The starting design was a nanobody directed against a bacterial winged helix-turn-helix domain-containing protein.

Target: MYLDYNNRIAFHKNRKINLTVKEFDILFFLASYPGQVFTHRQIYETVWGKEYFCDEGNVTAHIGHIRKKIELDPRNPVFIQTVRGIGYKFAKK

Starting nanobody: EVQLVESGGGLVQAGGSLRLSCVASGITDNTISWAWYRQPPGNERDWVATIFNGVAIYADSVKGRFTVSRDNAKNTLYLQMNSLEPEDTATYYCWDQVNDIWGQGTLVTVSS

Backbone model:
């Protein structure tokens, strides 16, 4: 998978992946630190650049949308993995 | 063209402190992700800390001992390293993730 922040372009297996700005920014953040678990709060504050405020479902919804676009089977993700009770991580290679 | 120059490395005894600096020069906009990595002798480069969109994040091995900060007016990234251990011995590198630019590195040696 290839991510170009300046152009907000993502590629997987030679296909361009059409992501929204926020979807790209979340994917870019997580993929930058493979194996590192980030909480909903950490993802929100980092990507939105502002204090977390009663918006837990927003991060979850964005992760779901990203998975539908990058995972072969979004119900069995191999790139963005859920760590139950904690948050999300990008898989180590 | 953006260039990163690290400084502040040196020899320090265990339990000591050092502050590293990374000055960005050239034509640059503020990168969203600006990081410290380190390469211990004979090992691969490991992530240490990042300022991502103004938020500091840390590898578990340095959490509580190291503080990353950024001064946008000086276009400088800092790493305050406290309670240094011999295992912190490495060449420390500054990385602008958006532009994929690395500095030359600054050597930190922690003696027992």
């Amino acid at each position: 998978m290839y991510l170009d922040y300046n152009n907000r372009i993502a590629f997987h297996k030679n296909r361009k992946i059409n992501l929204t700005v926020k979807e790209f920014d979340i994917l870019f953040f997580l993929a930058s630190y493979p194996g590192q678990v980030f909480t909903h709060r950490q993802i929100y504050e980092t990507v939105w650049g502002k204090e977390y405020f009663c918006d837990e479902g927003n991060v979850t919804a964005h992760i779901g949308h990203i998975r539908k676009k990058i995972e072969l089977d979004p119900r069995n993700p191999v790139f963005i993995q859920t760590v139950r009770g904690i948050g999300y991580k990008f898989a180590k290679k | 063209e953006v260039q990163l120059v690290e400084s502040g490395g040196g020899l320090v005894q265990a339990g000591g402190s050092l502050r590293l600096s990374c000055v960005a020069s050239g034509i640059t906009d503020n990168t969203i992700s600006w990081a410290w990595y380190r390469q211990p002798p004979g090992n691969e480069r490991d992530w240490v800390a990042t300022i991502f969109n103004g938020v500091a994040i840390y590898a578990d091995s340095v959490k509580g001992r190291f503080t990353v900060s950024r001064d946008n007016a000086k276009n400088t990234l800092y790493l305050q390293m406290n309670s240094l251990e011999p295992e912190d011995t490495a060449t420390y590198y500054c990385w602008d993730q958006v532009n994929d630019i690395w500095g030359q590195g600054t050597l930190v040696t922690v003696s027992s």

Residues are numbered sequentially along each chain, rather than by an antibody scheme. Binding was never measured; every structure and effect described here was computed.

The nanobody's CDR2 lay across two target helices, with F52 against the target's F28, F29 and T46, N53 and V55 at T46, and I57 against F29, Y33 and F38. Binder S33 and T50 hydrogen-bonded to the target loop residue Y33, while framework W47 contacted Y33 and Q36. Binder I32 and V98 met target Y5, and Q97 met target F28 and S32. Each mutant was made from, and compared with, the best design so far, termed the baseline.

## F52L and N53Y

Predicted binding was weaker with F52L and N53Y in CDR2. The pair removed the ring lying against target F28, F29 and T46, along with a hydrogen bond to the T46 backbone. No reliable pose emerged, and the two effects could not be separated.

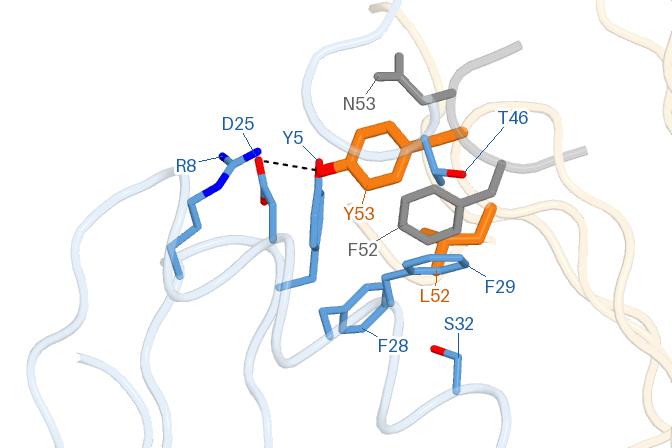
F52L and N53Y near target F28, F29 and T46, with old side chains gray, new ones orange and target residues blue. In every panel, a dashed line is a polar contact in that particular model; the discussion ignores those that don't recur across predictions.

## N53R

N53R alone outperformed the baseline in silico and was carried forward. Asparagine had contacted only target T46. In a shifted pose, arginine hydrogen-bonded to the T46 and V47 backbone, lay against Y5 and formed a salt bridge with D25. Its reach and positive charge probably outweighed repulsion from nearby target R8.

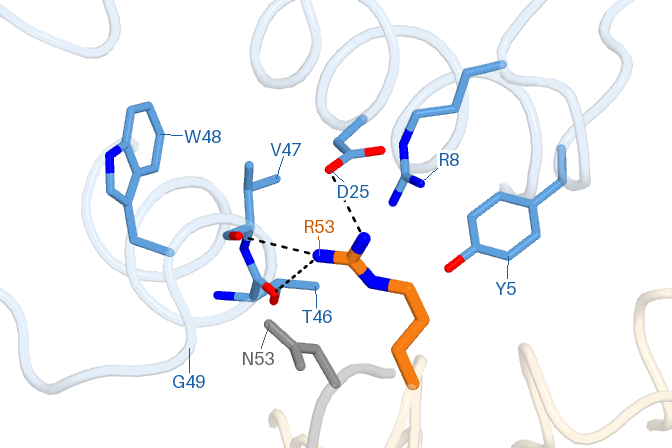
N53R with target Y5, R8, D25, T46 and V47.

## W34L and T50S

The calculation strongly disfavored W34L (CDR1) combined with T50S (CDR2). Serine preserved threonine's hydrogen bond and packing with target Y33, while leucine lost tryptophan's marginal contact there. Binder A35 also lost contact with that ring, but these small changes did not readily explain so large a decline.

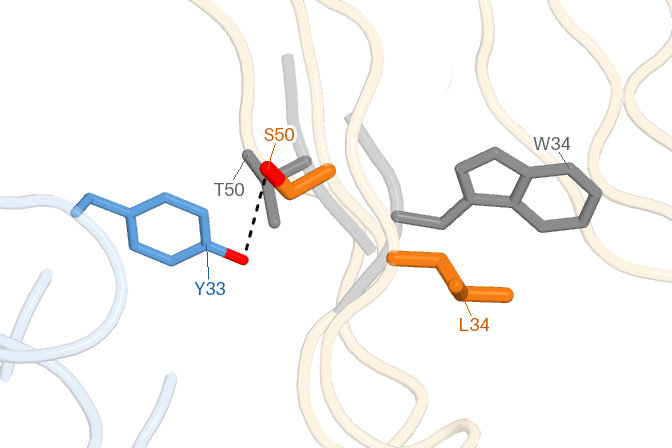
W34L and T50S beside target Y33.

## Q97A

Q97A in CDR3 left predicted binding essentially unchanged and was not retained. Glutamine had rested against target S32, whereas alanine contacted Y33, suggesting that the long polar side chain was dispensable.

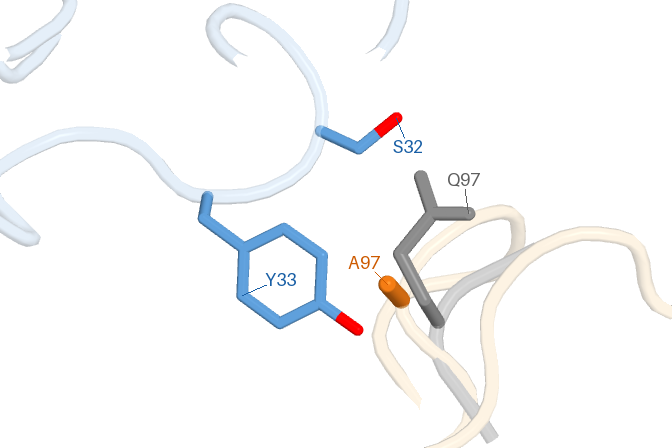
Q97A with target S32 and Y33.

## S33L

S33L in CDR1 was predicted to diminish binding sharply. Serine had hydrogen-bonded to target Y33, and with leucine the nanobody could not be placed reliably. Either the missing hydroxyl or the added bulk could have been responsible.

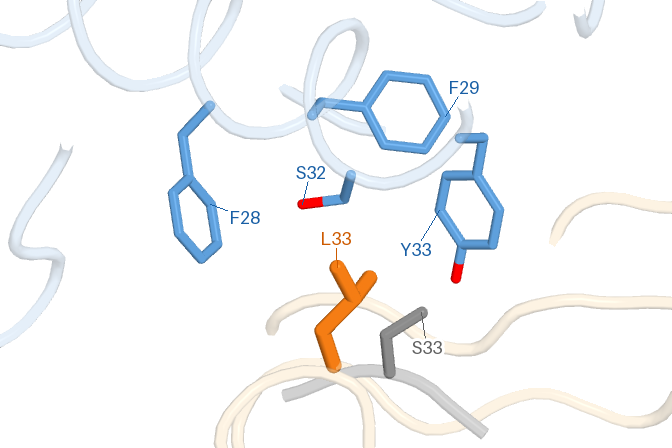
S33L near target F28, F29, S32 and Y33.

## I32L and F52L

Together, I32L (CDR1) and F52L (CDR2) underperformed by a wide margin in silico. Both original residues had contacted target F28, with I32 also reaching Y5, and F52 reaching F29 and T46. The mutant had no dependable pose, hinting that this aromatic surface required shape as well as hydrophobicity, although neither mutation was tested alone.

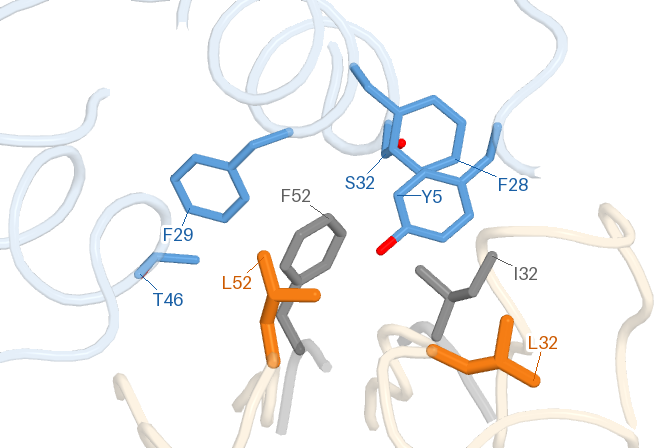
I32L and F52L with target Y5, F28, F29 and T46.

## I57Q

With I57Q in CDR2, predicted binding was much weaker. Isoleucine had packed against target F29 and F38, and the mutant's placement was uncertain. A flexible polar amide was probably a poor partner for these two nonpolar rings.

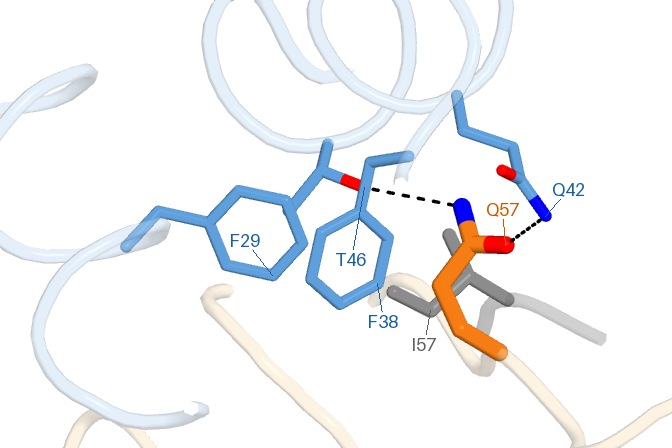
I57Q near target F29, F38, Q42 and T46.

## V98I

The calculation was indifferent to V98I in CDR3, and valine stayed. In the baseline it had no persistent target contact, and the slightly larger isoleucine only grazed target F28, consistent with a peripheral position.

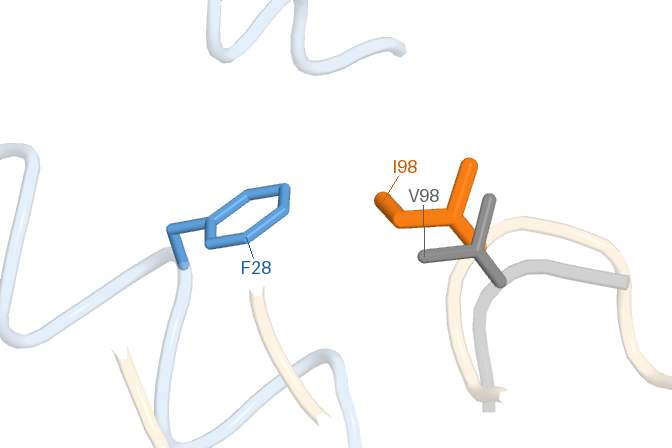
V98I beside target F28.

## T50I and F52H

T50I and F52H in CDR2 were predicted to boost binding, and both entered the baseline. Isoleucine gave up threonine's hydrogen bond to target Y33 but packed against both Y33 and F38. Histidine, also a flat ring, kept phenylalanine's contacts with target F28, F29 and T46. Binder W47, V55 and I57 gained contacts with target Q42, G49 and T46, respectively. Broader packing plausibly explained the gain, which could not be assigned to either mutation.

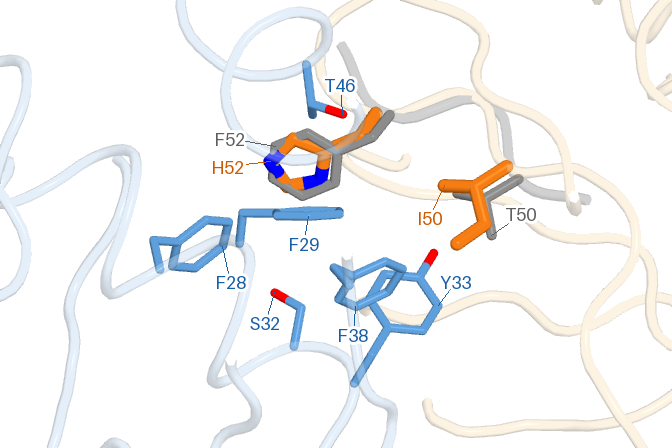
T50I and F52H with target F28, F29, Y33, F38 and T46.

## I57W

I57W was heavily disfavored by the calculation. Isoleucine now lay against target F29, F38 and T46, and tryptophan yielded no credible pose. Its large indole probably did not fit the available space.

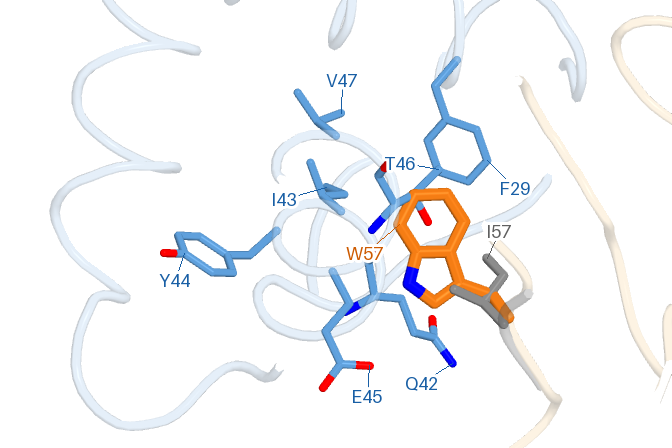
I57W laid onto the baseline pose, near target F29, Q42 and T46.

## I57V and Y58R

The CDR2 pair I57V and Y58R underperformed in silico. Valine contacted target Q42 and T46 but no longer reached F29 or F38. Arginine only brushed Q42, to which the tyrosine's backbone had hydrogen-bonded, and binder K63 lost a salt bridge with target E45. Reduced packing against the two rings was a plausible cause, though not an isolated one.

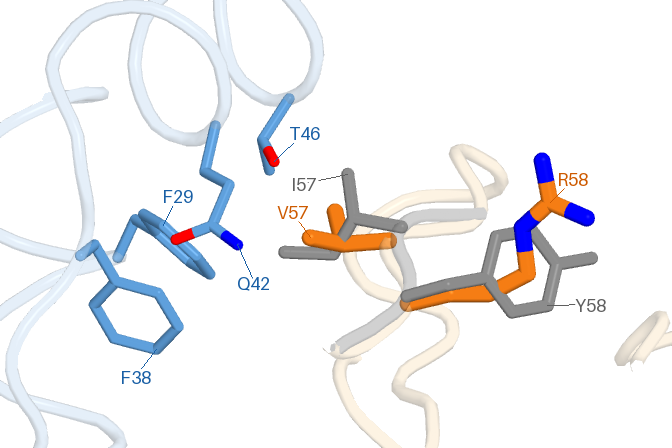
I57V and Y58R with target F29, F38, Q42 and T46.

## A35Q

Predicted binding became far weaker with A35Q in CDR1. Alanine's methyl group had sat against target Y33, and the mutant gave no trustworthy pose, suggesting little room for a longer, polar side chain.

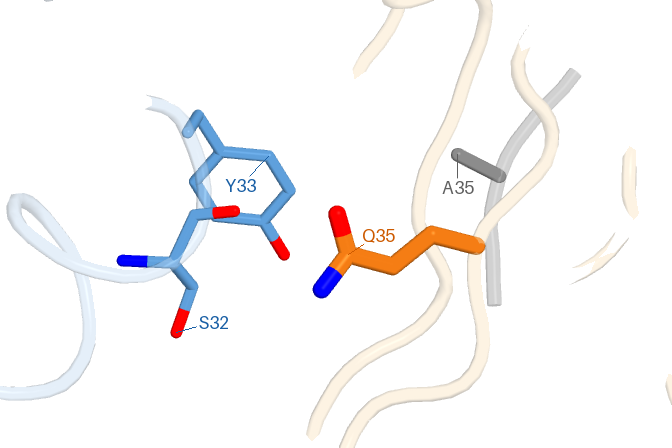
A35Q near target S32 and Y33.

## S33Y

S33Y was predicted to diminish binding severely. The baseline serine both hydrogen-bonded to and packed against target Y33. Tyrosine also offered a hydroxyl, but at the far end of a bulky ring, which may explain why no convincing pose was found.

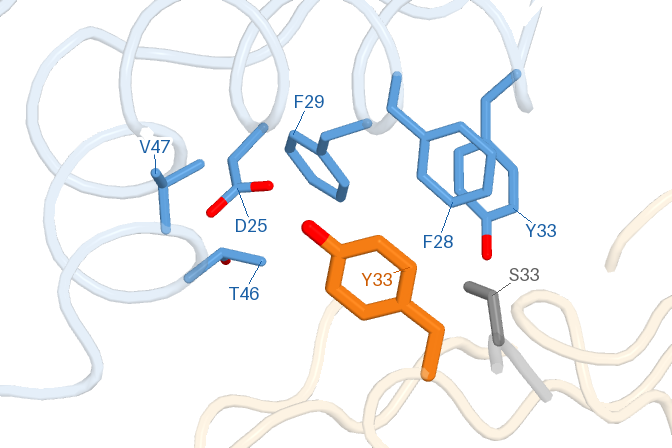
Binder mutation S33Y near target F28, F29, Y33 and T46.

## W34Q

The calculation favored W34Q in CDR1, which joined the baseline. Glutamine, like tryptophan, made only glancing contact with target Y33, and binder Y58 lost its backbone hydrogen bond to target Q42. The contacts did not account for the improvement.

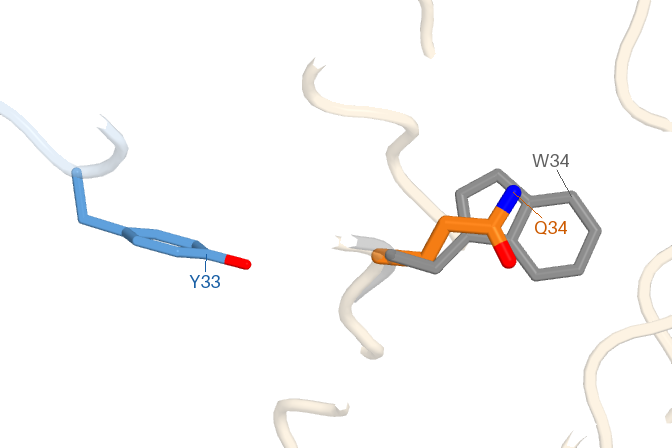
W34Q beside target Y33.

## H52S and Y58Q

Combining H52S and Y58Q in CDR2 gave much weaker predicted binding. Serine contacted target T46 and hydrogen-bonded to its backbone, but lost histidine's packing against F28 and F29. Glutamine lost tyrosine's faint contact with target Q42. The pose shifted, and binder W47 parted from target F38 and Q42. Losing the ring at position 52 seemed the likelier cause, though it was not tested separately.

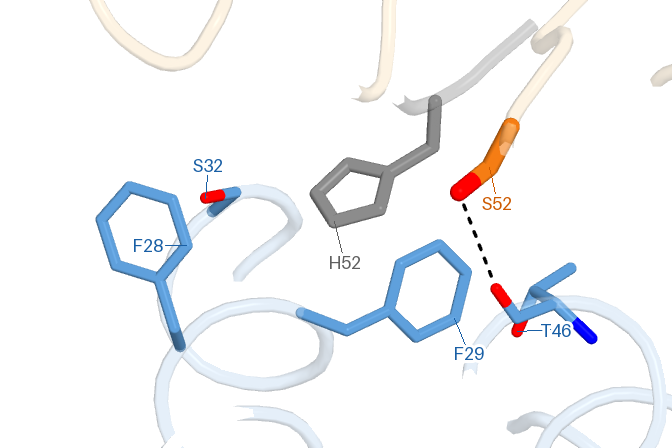
H52S with target F28, F29, S32 and T46.

## W95L

W95L in CDR3 was disfavored by the calculation. Tryptophan had packed against target Y33, which leucine scarcely reached, so the broad indole probably helped enclose that ring.

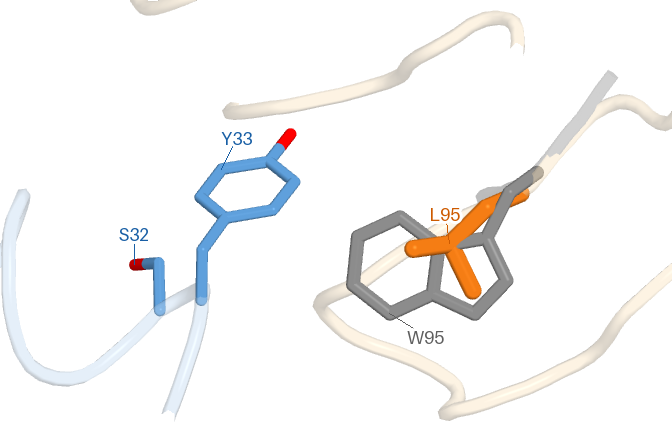
W95L with target S32 and Y33.

## S33A

S33A greatly underperformed the baseline in silico. Alanine lost serine's hydrogen bond and most of its contact with target Y33, and a new hydrogen bond from binder H52 to that residue did not compensate. Since alanine added no bulk, the serine hydroxyl itself appeared important.

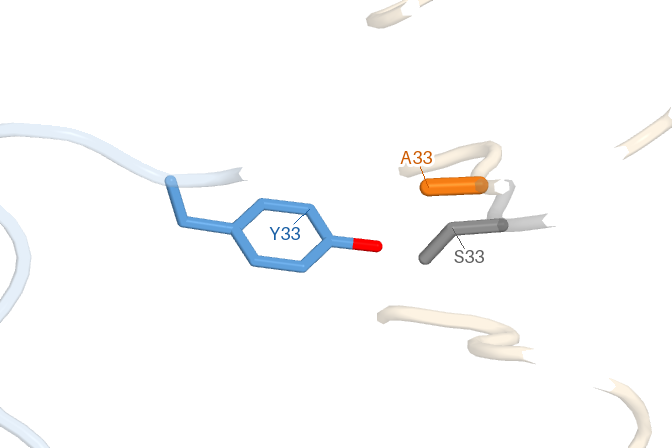
S33A beside target Y33.

## Y58N

Y58N made no appreciable difference to predicted binding and was not kept. Both side chains merely skimmed target Q42. The salt bridge between binder K63 and target E45 disappeared, suggesting that neither it nor the tyrosine ring was essential.

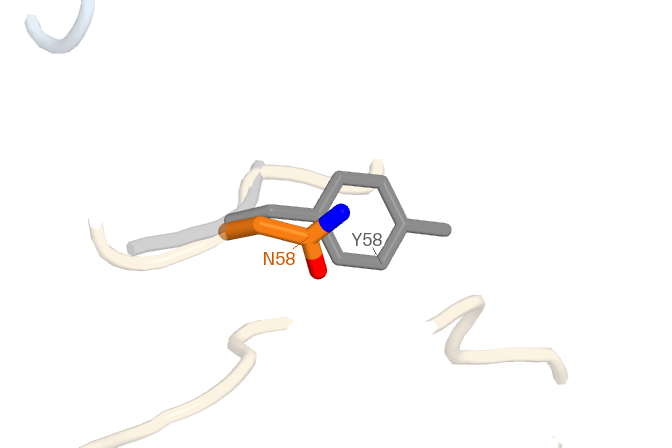
Close-up of Y58N, with no target residue near enough to be drawn.

## S33I

For S33I, predicted binding was far weaker. The branched, nonpolar isoleucine could not reproduce serine's hydrogen bond to target Y33, and no reliable pose was obtained. As with leucine, tyrosine and alanine, the result pointed to a need for a small side chain bearing a hydroxyl.

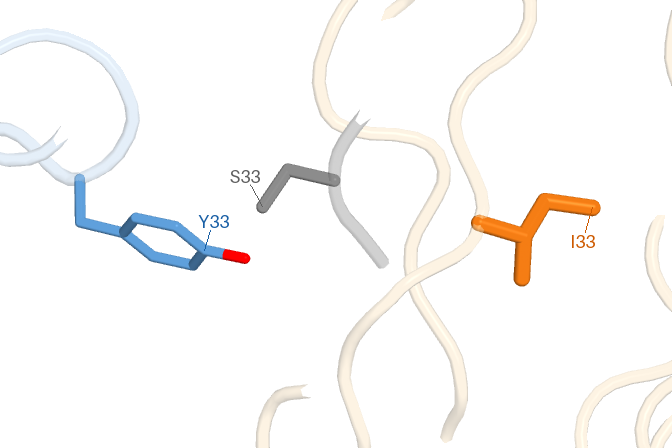
S33I laid onto the baseline pose, beside target Y33.

## The resulting design and the target's preferences

The best design carried W34Q, T50I, F52H and N53R. Its predicted binding was far stronger than that of the starting nanobody, and its interface was modelled with confidence.

Final nanobody: EVQLVESGGGLVQAGGSLRLSCVASGITDNTISQAWYRQPPGNERDWVAIIHRGVAIYADSVKGRFTVSRDNAKNTLYLQMNSLEPEDTATYYCWDQVNDIWGQGTLVTVSS

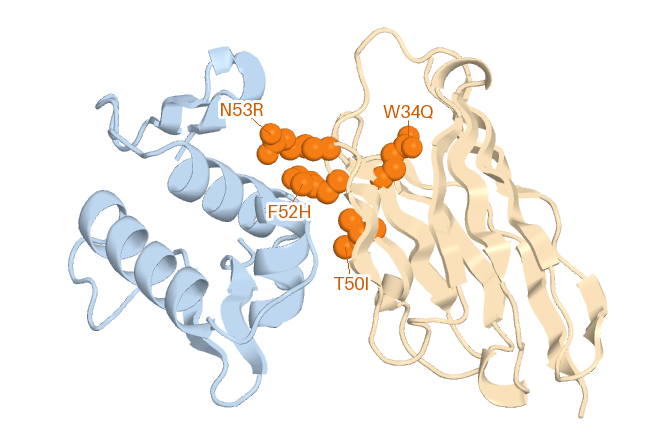
The final complex, with the target pale blue, the binder pale orange and side chains that differ from the start as orange spheres.

The predictions favored close enclosure of target Y33 by the binder: serine at 33 for a hydrogen bond, a small alanine at 35 and a broad tryptophan at 95. Against target F28, F29 and F38, they favored a flat ring at binder position 52 and isoleucine at 57, with isoleucine at 50 succeeding alongside H52. Arginine at 53 supplied a long, positive side chain to pair with target D25. Glutamine was preferred to tryptophan at binder position 34 for reasons that remained unclear, while positions 58, 97 and 98 each tolerated a substitution without benefit.

The calculations argued against replacing binder S33, lengthening A35, shrinking W95 or putting a polar or bulky residue at 57. Every mutant lacking a ring at 52 was also disfavored, although each carried a second mutation.